# Edits to a nanobody against a Desulfatibacillum DUF4911 protein

The target was a DUF4911 domain-containing protein from Desulfatibacillum.

Target sequence: MECNLHKYRVDPREIHFIRFIMEACDHVAVVSTIDVKSGLISLSVPPDREEEAEEIMNSLGRSMFLDKLEDREQTP

Starting nanobody (VHH), numbered sequentially along the chain: QVQLVESGGGLVQAGGSLRLSCAASGRAFSIPAMGWFRQAPGKEREFVAVVNASGDKTDYAHSVKGRFTISRDNAKNTVYLQMNSLKPEDTAVYYCAVLARSYGGSLELYWGQGTQVTVSS

Computed backbone of the complex, before any changes:
């Protein structure tokens, strides 16, 4: 599968909910937990679902702690 | 826009039961998920339970598993939380949360205003 990975730092207590939401939205993303204590997760997103996955995460981020981490192409 | 109306909160003795309801109204193309969160005084809001569109998949916070049951009635766009074997630590404001897709295709997470549940010993 040709998916892009996006890393986030989230409230660890919300990981179950975030994973469930992605699955409930026609499996728009596969959520993997990188480090449960720090709330570090990755979203594996098919290229044609990138806008939907980002829209969901932005909406969740209005209500809970979600911080998108810059990965490969990041300069800071 | 989706509006959420919560009901069913109140005062109950430890060991008792309550059933919360949350009706979603307004214009939505689909509602992939409905759920409940809660916030006790002086604490951060925490996840309680969530259910998918068909109602056949659910998930629960560890602290309520086995005591609480989430369900939904798609004819009424209503989510329920059956709370059994209530404990004083379940005392909180319970918030309904609904993920709804608009006819324009965008997804938004909507929140209710909350309903108080107080469990006395």
């Amino acid at each position: 599968m040709e998916c892009n990975l996006h890393k986030y730092r989230v409230d660890p207590r919300e990981i179950h909910f975030i994973r469930f939401i992605m699955e409930a939205c026609d499996h728009v993303a596969v959520v993997s937990t990188i480090d449960v204590k720090s709330g570090l997760i990755s979203l594996s997103v098919p290229p044609d679902r990138e806008e939907e996955a980002e829209e969901i995460m932005n909406s969740l981020g209005r209500s809970m702690f979600l911080d998108k981490l810059e990965d490969r192409e990041q300069t800071p | 826009q989706v509006q959420l109306v919560e009901s069913g909160g109140g005062l109950v003795q430890a060991g008792g039961s309550l059933r919360l309801s949350c009706a979603a109204s307004g214009r939505a193309f689909s509602i992939p998920a409905m759920g409940w969160f809660r916030q006790a005084p002086g604490k951060e809001r925490e996840f309680v339970a969530v259910v998918n569109a068909s109602g056949d998949k659910t998930d629960y916070a560890h602290s309520v598993k086995g005591r609480f049951t989430i369900s939904r009635d798609n004819a009424k766009n209503t989510v329920y939380l059956q709370m059994n074997s209530l404990k004083p630590e379940d005392t909180a404001v319970y918030y309904c949360a609904v993920l709804a897709r608009s006819y324009g295709g965008s997804l938004e997470l909507y929140w209710g205003q909350g309903t108080q549940v107080t469990v006395s010993s």

None of these binders was made or tested; all structures and effects on binding are computed predictions.

## Step 1: N52S+S106G+E108A

N52S+S106G+E108A was predicted to disfavor complex formation relative to the starting design. In CDR2, Ser52 lay against target Phe20, as Asn52 had. In CDR3, Gly106 and Ala108 only grazed target Glu55 and Ser59, like the residues they replaced. These nearly unchanged contacts did not explain the decline, and the starting design remained the current lead.

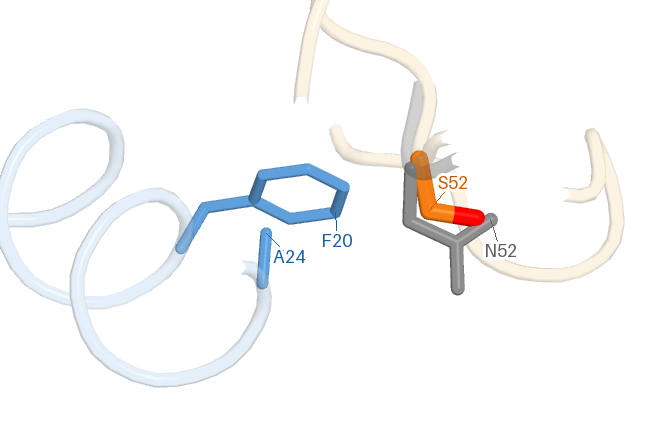
N52S near target Phe20 and Ala24, with the old side chain in gray, the new one in orange and target residues in blue. Each close-up shows one of several predicted models, with close polar atoms joined by dashes; only those that persist from model to model count as bonds in the text.

## Step 2: L107W

Note on L107W: predicted binding went up. Leu107 in CDR3 had rested against target Ile56 and made a backbone hydrogen bond to target Glu55. Trp107 kept both interactions, spread across target Cys25, Glu52 and Glu55, and hydrogen-bonded to Glu52. An indole offers a broad surface and a donor NH, which may have suited this partly nonpolar, partly acidic patch. The variant became the current lead.

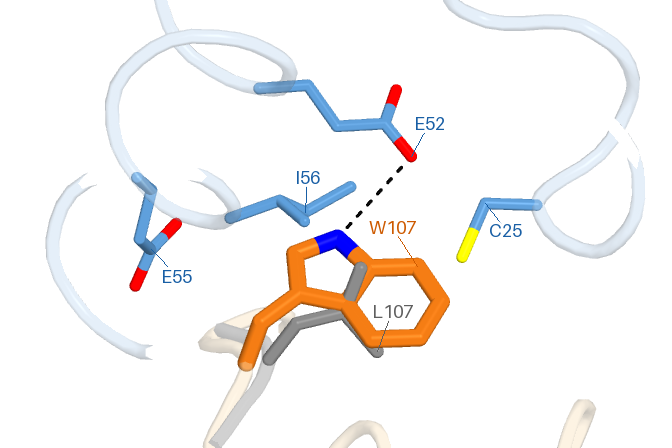
L107W with target Cys25, Glu52, Glu55 and Ile56.

## Step 3: P32R+N52F+L99Q

After P32R+N52F+L99Q, the binder was expected to bind far more loosely, and no reliable complex could be modelled. In the current lead, Pro32 in CDR1 met target Ala24 and Cys25, Asn52 met target Phe20, and Leu99 in CDR3 met target Ile21. Added bulk or polarity against this largely nonpolar surface could have been responsible, but no edit could be singled out. All were discarded.

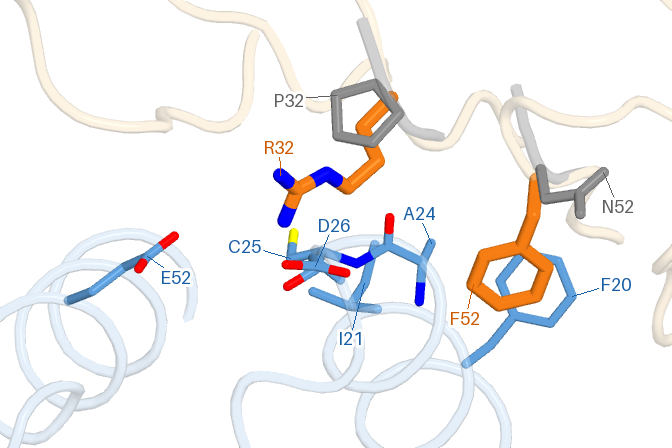
P32R and N52F, with the variant superposed on the earlier pose, near target Phe20, Ile21, Ala24, Cys25, Asp26 and Glu52.

## Step 4: S106H

With S106H, predicted binding held about level. Ser106 in CDR3 had only brushed target Glu55, whereas His106 lay against it and formed a hydrogen bond. Polar contacts must compete with water, which may be why this one brought no clear benefit. The current lead kept Ser106.

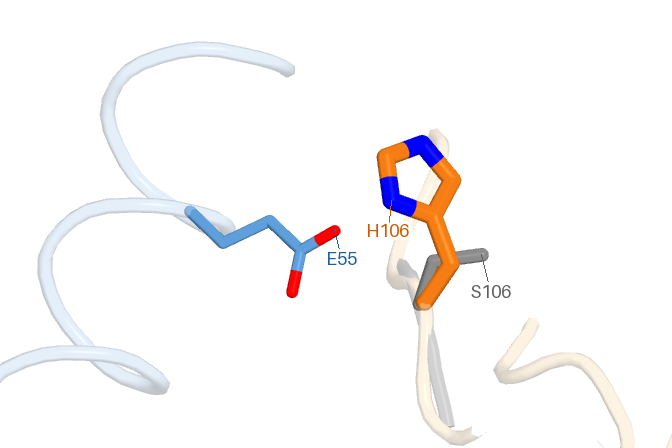
S106H beside target Glu55.

## Step 5: D59Q

D59Q was predicted to favor complex formation. Asp59 in CDR2 had contacted target His16 and Phe20 and hydrogen-bonded to His16. Gln59 stayed against both rings, although the hydrogen bond was absent in this model. No added contact accounted for the gain; a neutral amide may simply have been less costly than a carboxylate to shield from water beside Phe20. Gln59 joined Trp107 in the current lead.

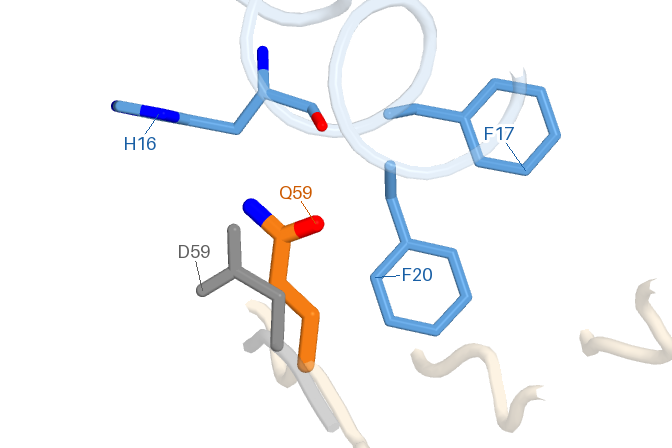
D59Q with target His16, Phe17 and Phe20.

## Step 6: W107M

Note on W107M: predicted binding stayed roughly where it was. Met107 retained the contact with target Ile56 but gave up those Trp107 had made with target Cys25, Glu52 and Glu55, hydrogen bonds included. Binder Glu108 gained a hydrogen bond to target Ser59, perhaps in compensation. The indole's extra contacts thus appeared dispensable, leaving the reason for the gain in step 2 uncertain. Trp107 stayed in the current lead.

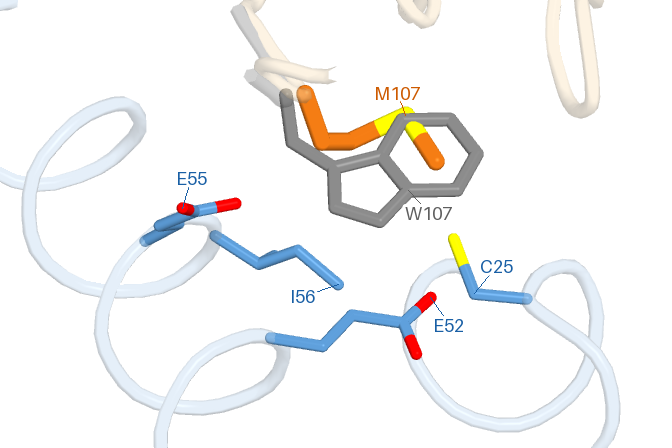
W107M with target Cys25, Glu52, Glu55 and Ile56.

## Step 7: A28I+A33V+W107I

After A28I+A33V+W107I, the binder was predicted to bind more tightly. In CDR1, position 28 had no persistent contact with the target before or after. Ala33 had only skimmed target Ile21 and Ala24, whereas Val33 settled against target Phe20 and Ile21. Ile107 kept the contact with target Ile56 and the backbone hydrogen bond to Glu55, but lost the indole's other interactions.

Elsewhere, binder Phe47 reached target His16, and binder Leu109 met target Phe17. Binder Gln59 traded its packing against His16 for a hydrogen bond, and binder Pro32 left target Ala24. Better filling of the nonpolar surface by Val33 was a plausible contributor, but was not isolated. All three edits entered the current lead.

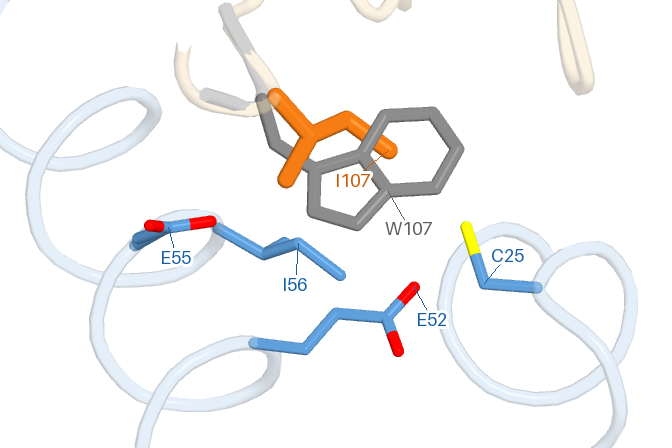
W107I with target Cys25, Glu52, Glu55 and Ile56.

## Step 8: V33I+L99K+E108T

With V33I+L99K+E108T, predicted binding worsened greatly, and the nanobody adopted a different pose. Val33 had covered target Phe20 and Ile21, while Ile33 met His16, Phe17 and Phe20. Leu99 had rested on target Ile21, while Lys99 lay against Phe20 and formed a salt bridge with target Glu23. Thr108 lost the salt bridge that Glu108 made with target Arg62 in the current lead and found no stable replacement. A charge facing Ile21 may have made the old pose unfavorable, although the effects could not be separated. None of the edits was kept.

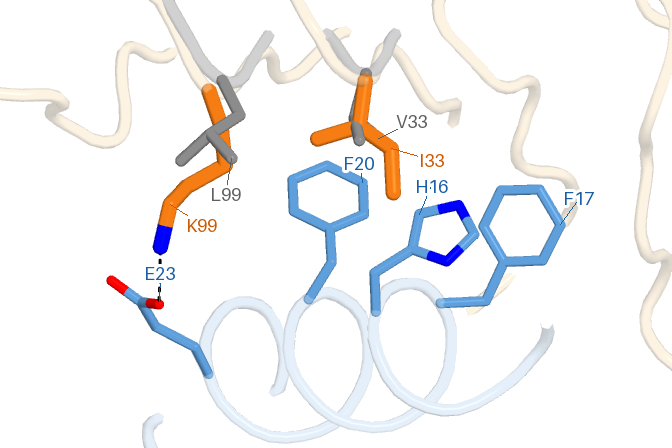
V33I and L99K, with the old binder superposed on the new pose, near target His16, Phe17, Phe20 and Glu23.

## Step 9: L109Y

L109Y was predicted to disfavor complex formation strongly. Leu109 in CDR3 had sat against target Phe17 and Leu60, with a backbone hydrogen bond to target Ser59. Tyr109 preserved these and also pressed against Ser59. However, binder Ile107 lost its backbone hydrogen bond to target Glu55, and binder Glu108 lost its salt bridge with target Arg62. The larger, rigid ring probably fitted only by shifting the neighboring loop. Leu109 was retained.

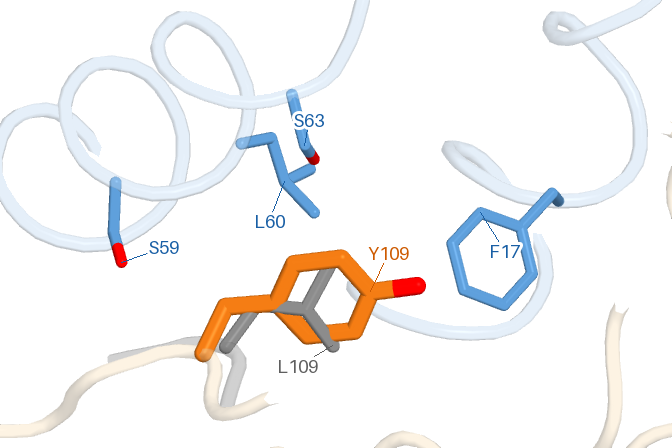
L109Y with target Phe17, Ser59, Leu60 and Ser63.

## Step 10: V51I

Note on V51I: predicted binding stayed essentially unchanged. Both Val51 and Ile51 in CDR2 made only marginal contact with target Phe20, so the extra methylene apparently had little to engage. The current lead kept Val51.

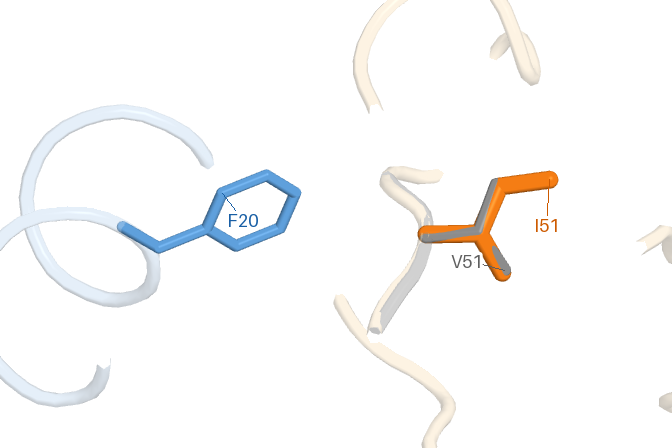
V51I near target Phe20.

## Step 11: I107A

After I107A, the binder was expected to bind about as before. Ile107 had contacted target Ile56 and made a backbone hydrogen bond to Glu55, whereas Ala107 only grazed these residues and target Ser59. Binder Ser106 gained a hydrogen bond to Glu55, while binder Arg101 lost its salt bridge to that residue and binder Phe47 left target Phe17. The tolerance of so small a side chain suggested that bulk at position 107 was not essential in this background. The edit was not adopted.

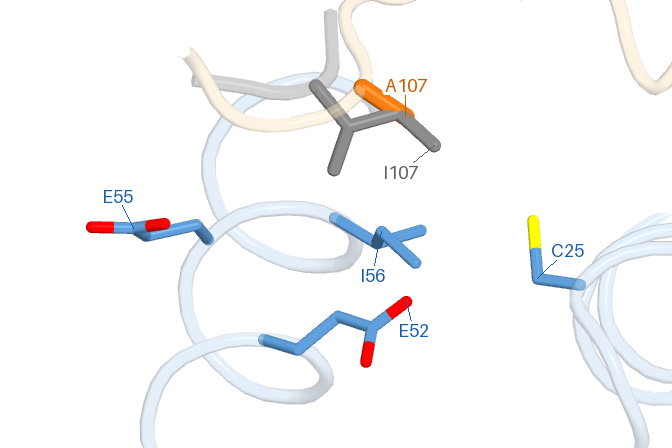
I107A with target Cys25, Glu52, Glu55 and Ile56.

## Step 12: V51M

With V51M, predicted binding held roughly steady. Despite its length and flexibility, Met51 approached target Phe20 as marginally as Val51 had. Binder Phe47 lost contact with target Phe17 at no evident cost. As with isoleucine, position 51 appeared peripheral to the interface, and valine stayed.

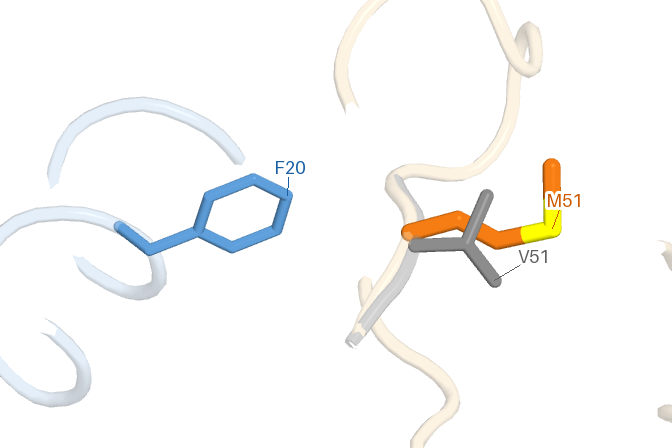
V51M near target Phe20.

## Step 13: L99I

L99I was predicted to leave complex formation largely unaffected. Ile99 lay against target Ile21 as Leu99 had, consistent with a site that accepted either aliphatic isomer. The salt bridge from binder Arg101 to target Glu55 and the contact of binder Leu109 with target Phe17 disappeared without a clear penalty. The current lead kept Leu99.

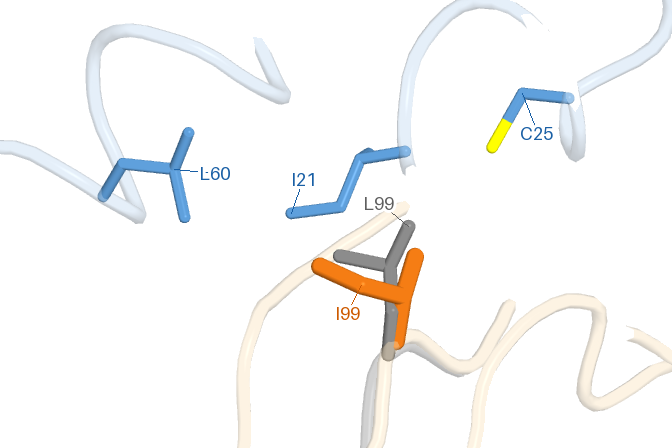
L99I with target Ile21, Cys25 and Leu60.

## Step 14: V33T+V51L+L99F

Note on V33T+V51L+L99F: predicted binding went down sharply, and the variant could not be placed on the target with confidence. Thr33 introduced a hydroxyl where valine had covered target Phe20 and Ile21, and Phe99 put a bulky ring where leucine had met Ile21. Either seemed a likelier cause than Leu51, since that position only grazed Phe20 and had tolerated other aliphatic or flexible nonpolar residues. This remained an inference, and the set was discarded.

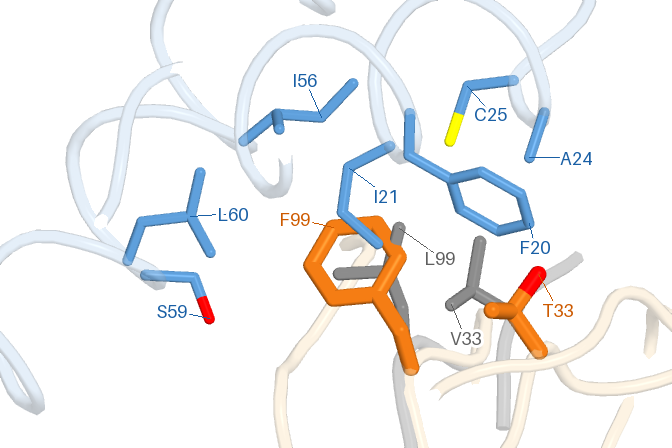
L99F and V33T with target Phe20, Ile21, Ala24, Cys25, Ile56, Ser59 and Leu60.

## Step 15: P32V+L99A+R101N

After P32V+L99A+R101N, the binder was predicted to bind far more loosely, and modelling again gave no dependable pose. The edits replaced the rigid proline against target Cys25, shortened the leucine against target Ile21, and removed the CDR3 arginine that formed salt bridges with target Glu52 and Glu55. Nonpolar packing and charge pairing may both have suffered, in unknown shares. The current lead was unchanged.

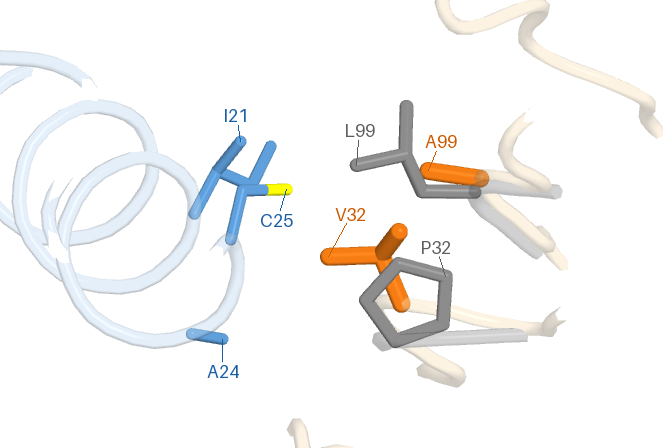
P32V and L99A, with the variant superposed on the earlier pose, near target Ile21, Ala24 and Cys25.

## Step 16: E108M

With E108M, predicted binding remained about the same. Glu108 in CDR3 had formed a salt bridge with target Arg62, whereas neutral Met108 only brushed Arg62 and Ser59. That ion pair apparently added little, so its loss alone was unlikely to explain step 8 or step 9. Glu108 was retained.

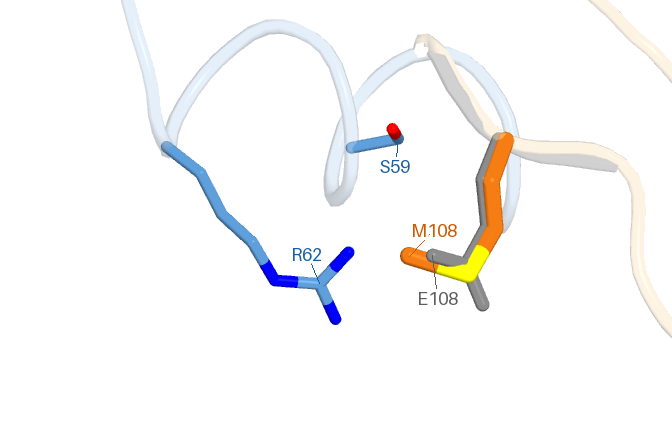
E108M with target Ser59 and Arg62.

## Step 17: N52Y

N52Y was predicted to disfavor complex formation by a wide margin. Asn52 had contacted only target Phe20. Tyr52 also reached target Glu23 and Ala24 and hydrogen-bonded to Glu23, while binder Pro32 regained contact with Ala24. However, binder Gln59 lost its hydrogen bond to target His16, and target Glu55 lost both its salt bridge with binder Arg101 and its hydrogen bond to the Ile107 backbone.

The ring may have shifted the nanobody enough to weaken distant contacts. This reading was compatible with step 3, which included Phe52, although bulk could not explain the Ser52 variant of step 1. Asn52 stayed.

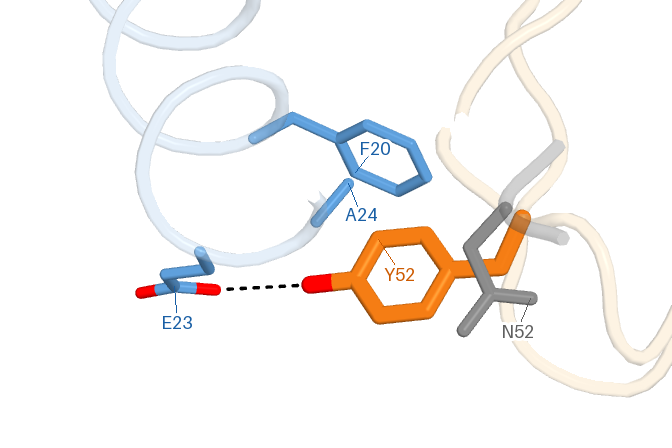
N52Y with target Phe20, Glu23 and Ala24.

## Step 18: K57S

Note on K57S: predicted binding stayed about level. Ser57 in CDR2 touched target Phe20 as Lys57 had, suggesting that neither the long chain nor its positive charge mattered much there. The edit was not carried forward.

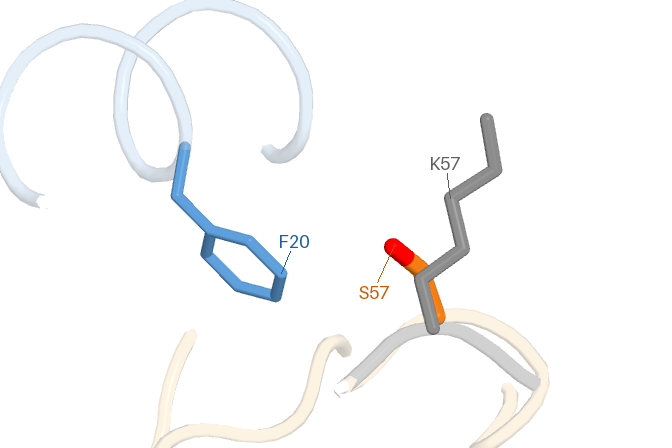
K57S beside target Phe20.

## Step 19: V50L

After V50L, the binder was expected to bind much as before. Leu50 in CDR2 contacted target Phe17 and Phe20, as Val50 had. Binder Arg45 gained a salt bridge with target Glu14, and binder Phe47 lost contact with Phe17. The site seemed to accommodate a slightly larger aliphatic group without rewarding it, and Val50 was kept.

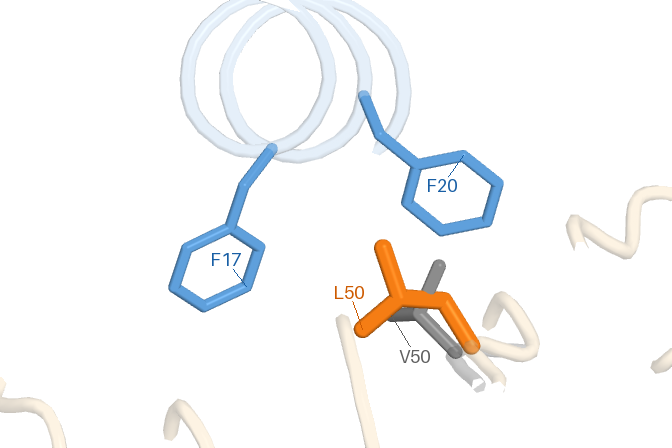
V50L with target Phe17 and Phe20.

## The final design

The best design overall was the one from step 7, carrying A28I+A33V+D59Q+L107I relative to the start. It was predicted to bind far better than the starting nanobody, and its interface was modelled with confidence.

Final sequence: QVQLVESGGGLVQAGGSLRLSCAASGRIFSIPVMGWFRQAPGKEREFVAVVNASGDKTQYAHSVKGRFTISRDNAKNTVYLQMNSLKPEDTAVYYCAVLARSYGGSIELYWGQGTQVTVSS

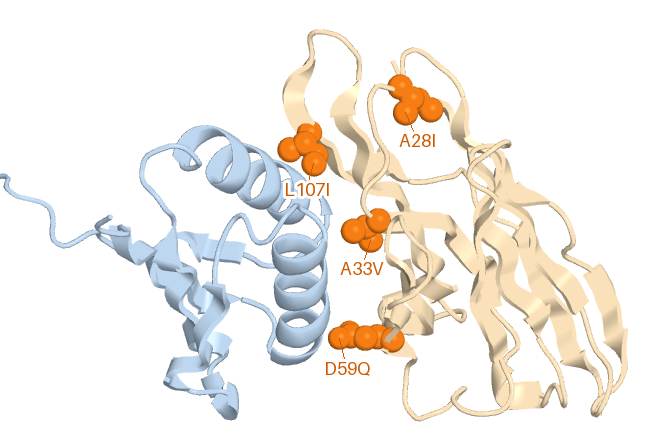
The whole final complex, with the target in pale blue, the binder in pale orange and side chains that differ from the start as orange spheres.

## What the target wants from a binder

The predictions favored close nonpolar coverage of the helical surface formed by target Phe17, Phe20, Ile21 and Leu60. Binder Val33, Val50, Leu99 and Leu109 supplied medium-sized aliphatic side chains, supported by framework Phe37 and Phe47, with Pro32 against target Cys25. Leucine was tolerated at position 50 and isoleucine at 99. Every variant with a polar, charged, aromatic or much smaller residue at 99 fared far worse, although each carried other edits.

Around this core, the models favored neutral glutamine over aspartate at binder position 59, beside target His16 and Phe20, and compact asparagine over tyrosine at 52. The final design also paired binder Arg101 with target Glu52 and Glu55, Glu44 with target Arg13, and Arg45 and Trp111 with target Ser63, but none of these binder residues was varied alone. Binder positions 51, 57, 106 and 108 tolerated the single edits tried, and 107 accepted nonpolar residues of very different sizes.

The clearest thing to avoid was tyrosine at binder position 52 or 109. Each added local contacts, lost others elsewhere and greatly weakened predicted binding, so the predictions favored side chains that fitted the existing pose over larger ones that touched more of the target.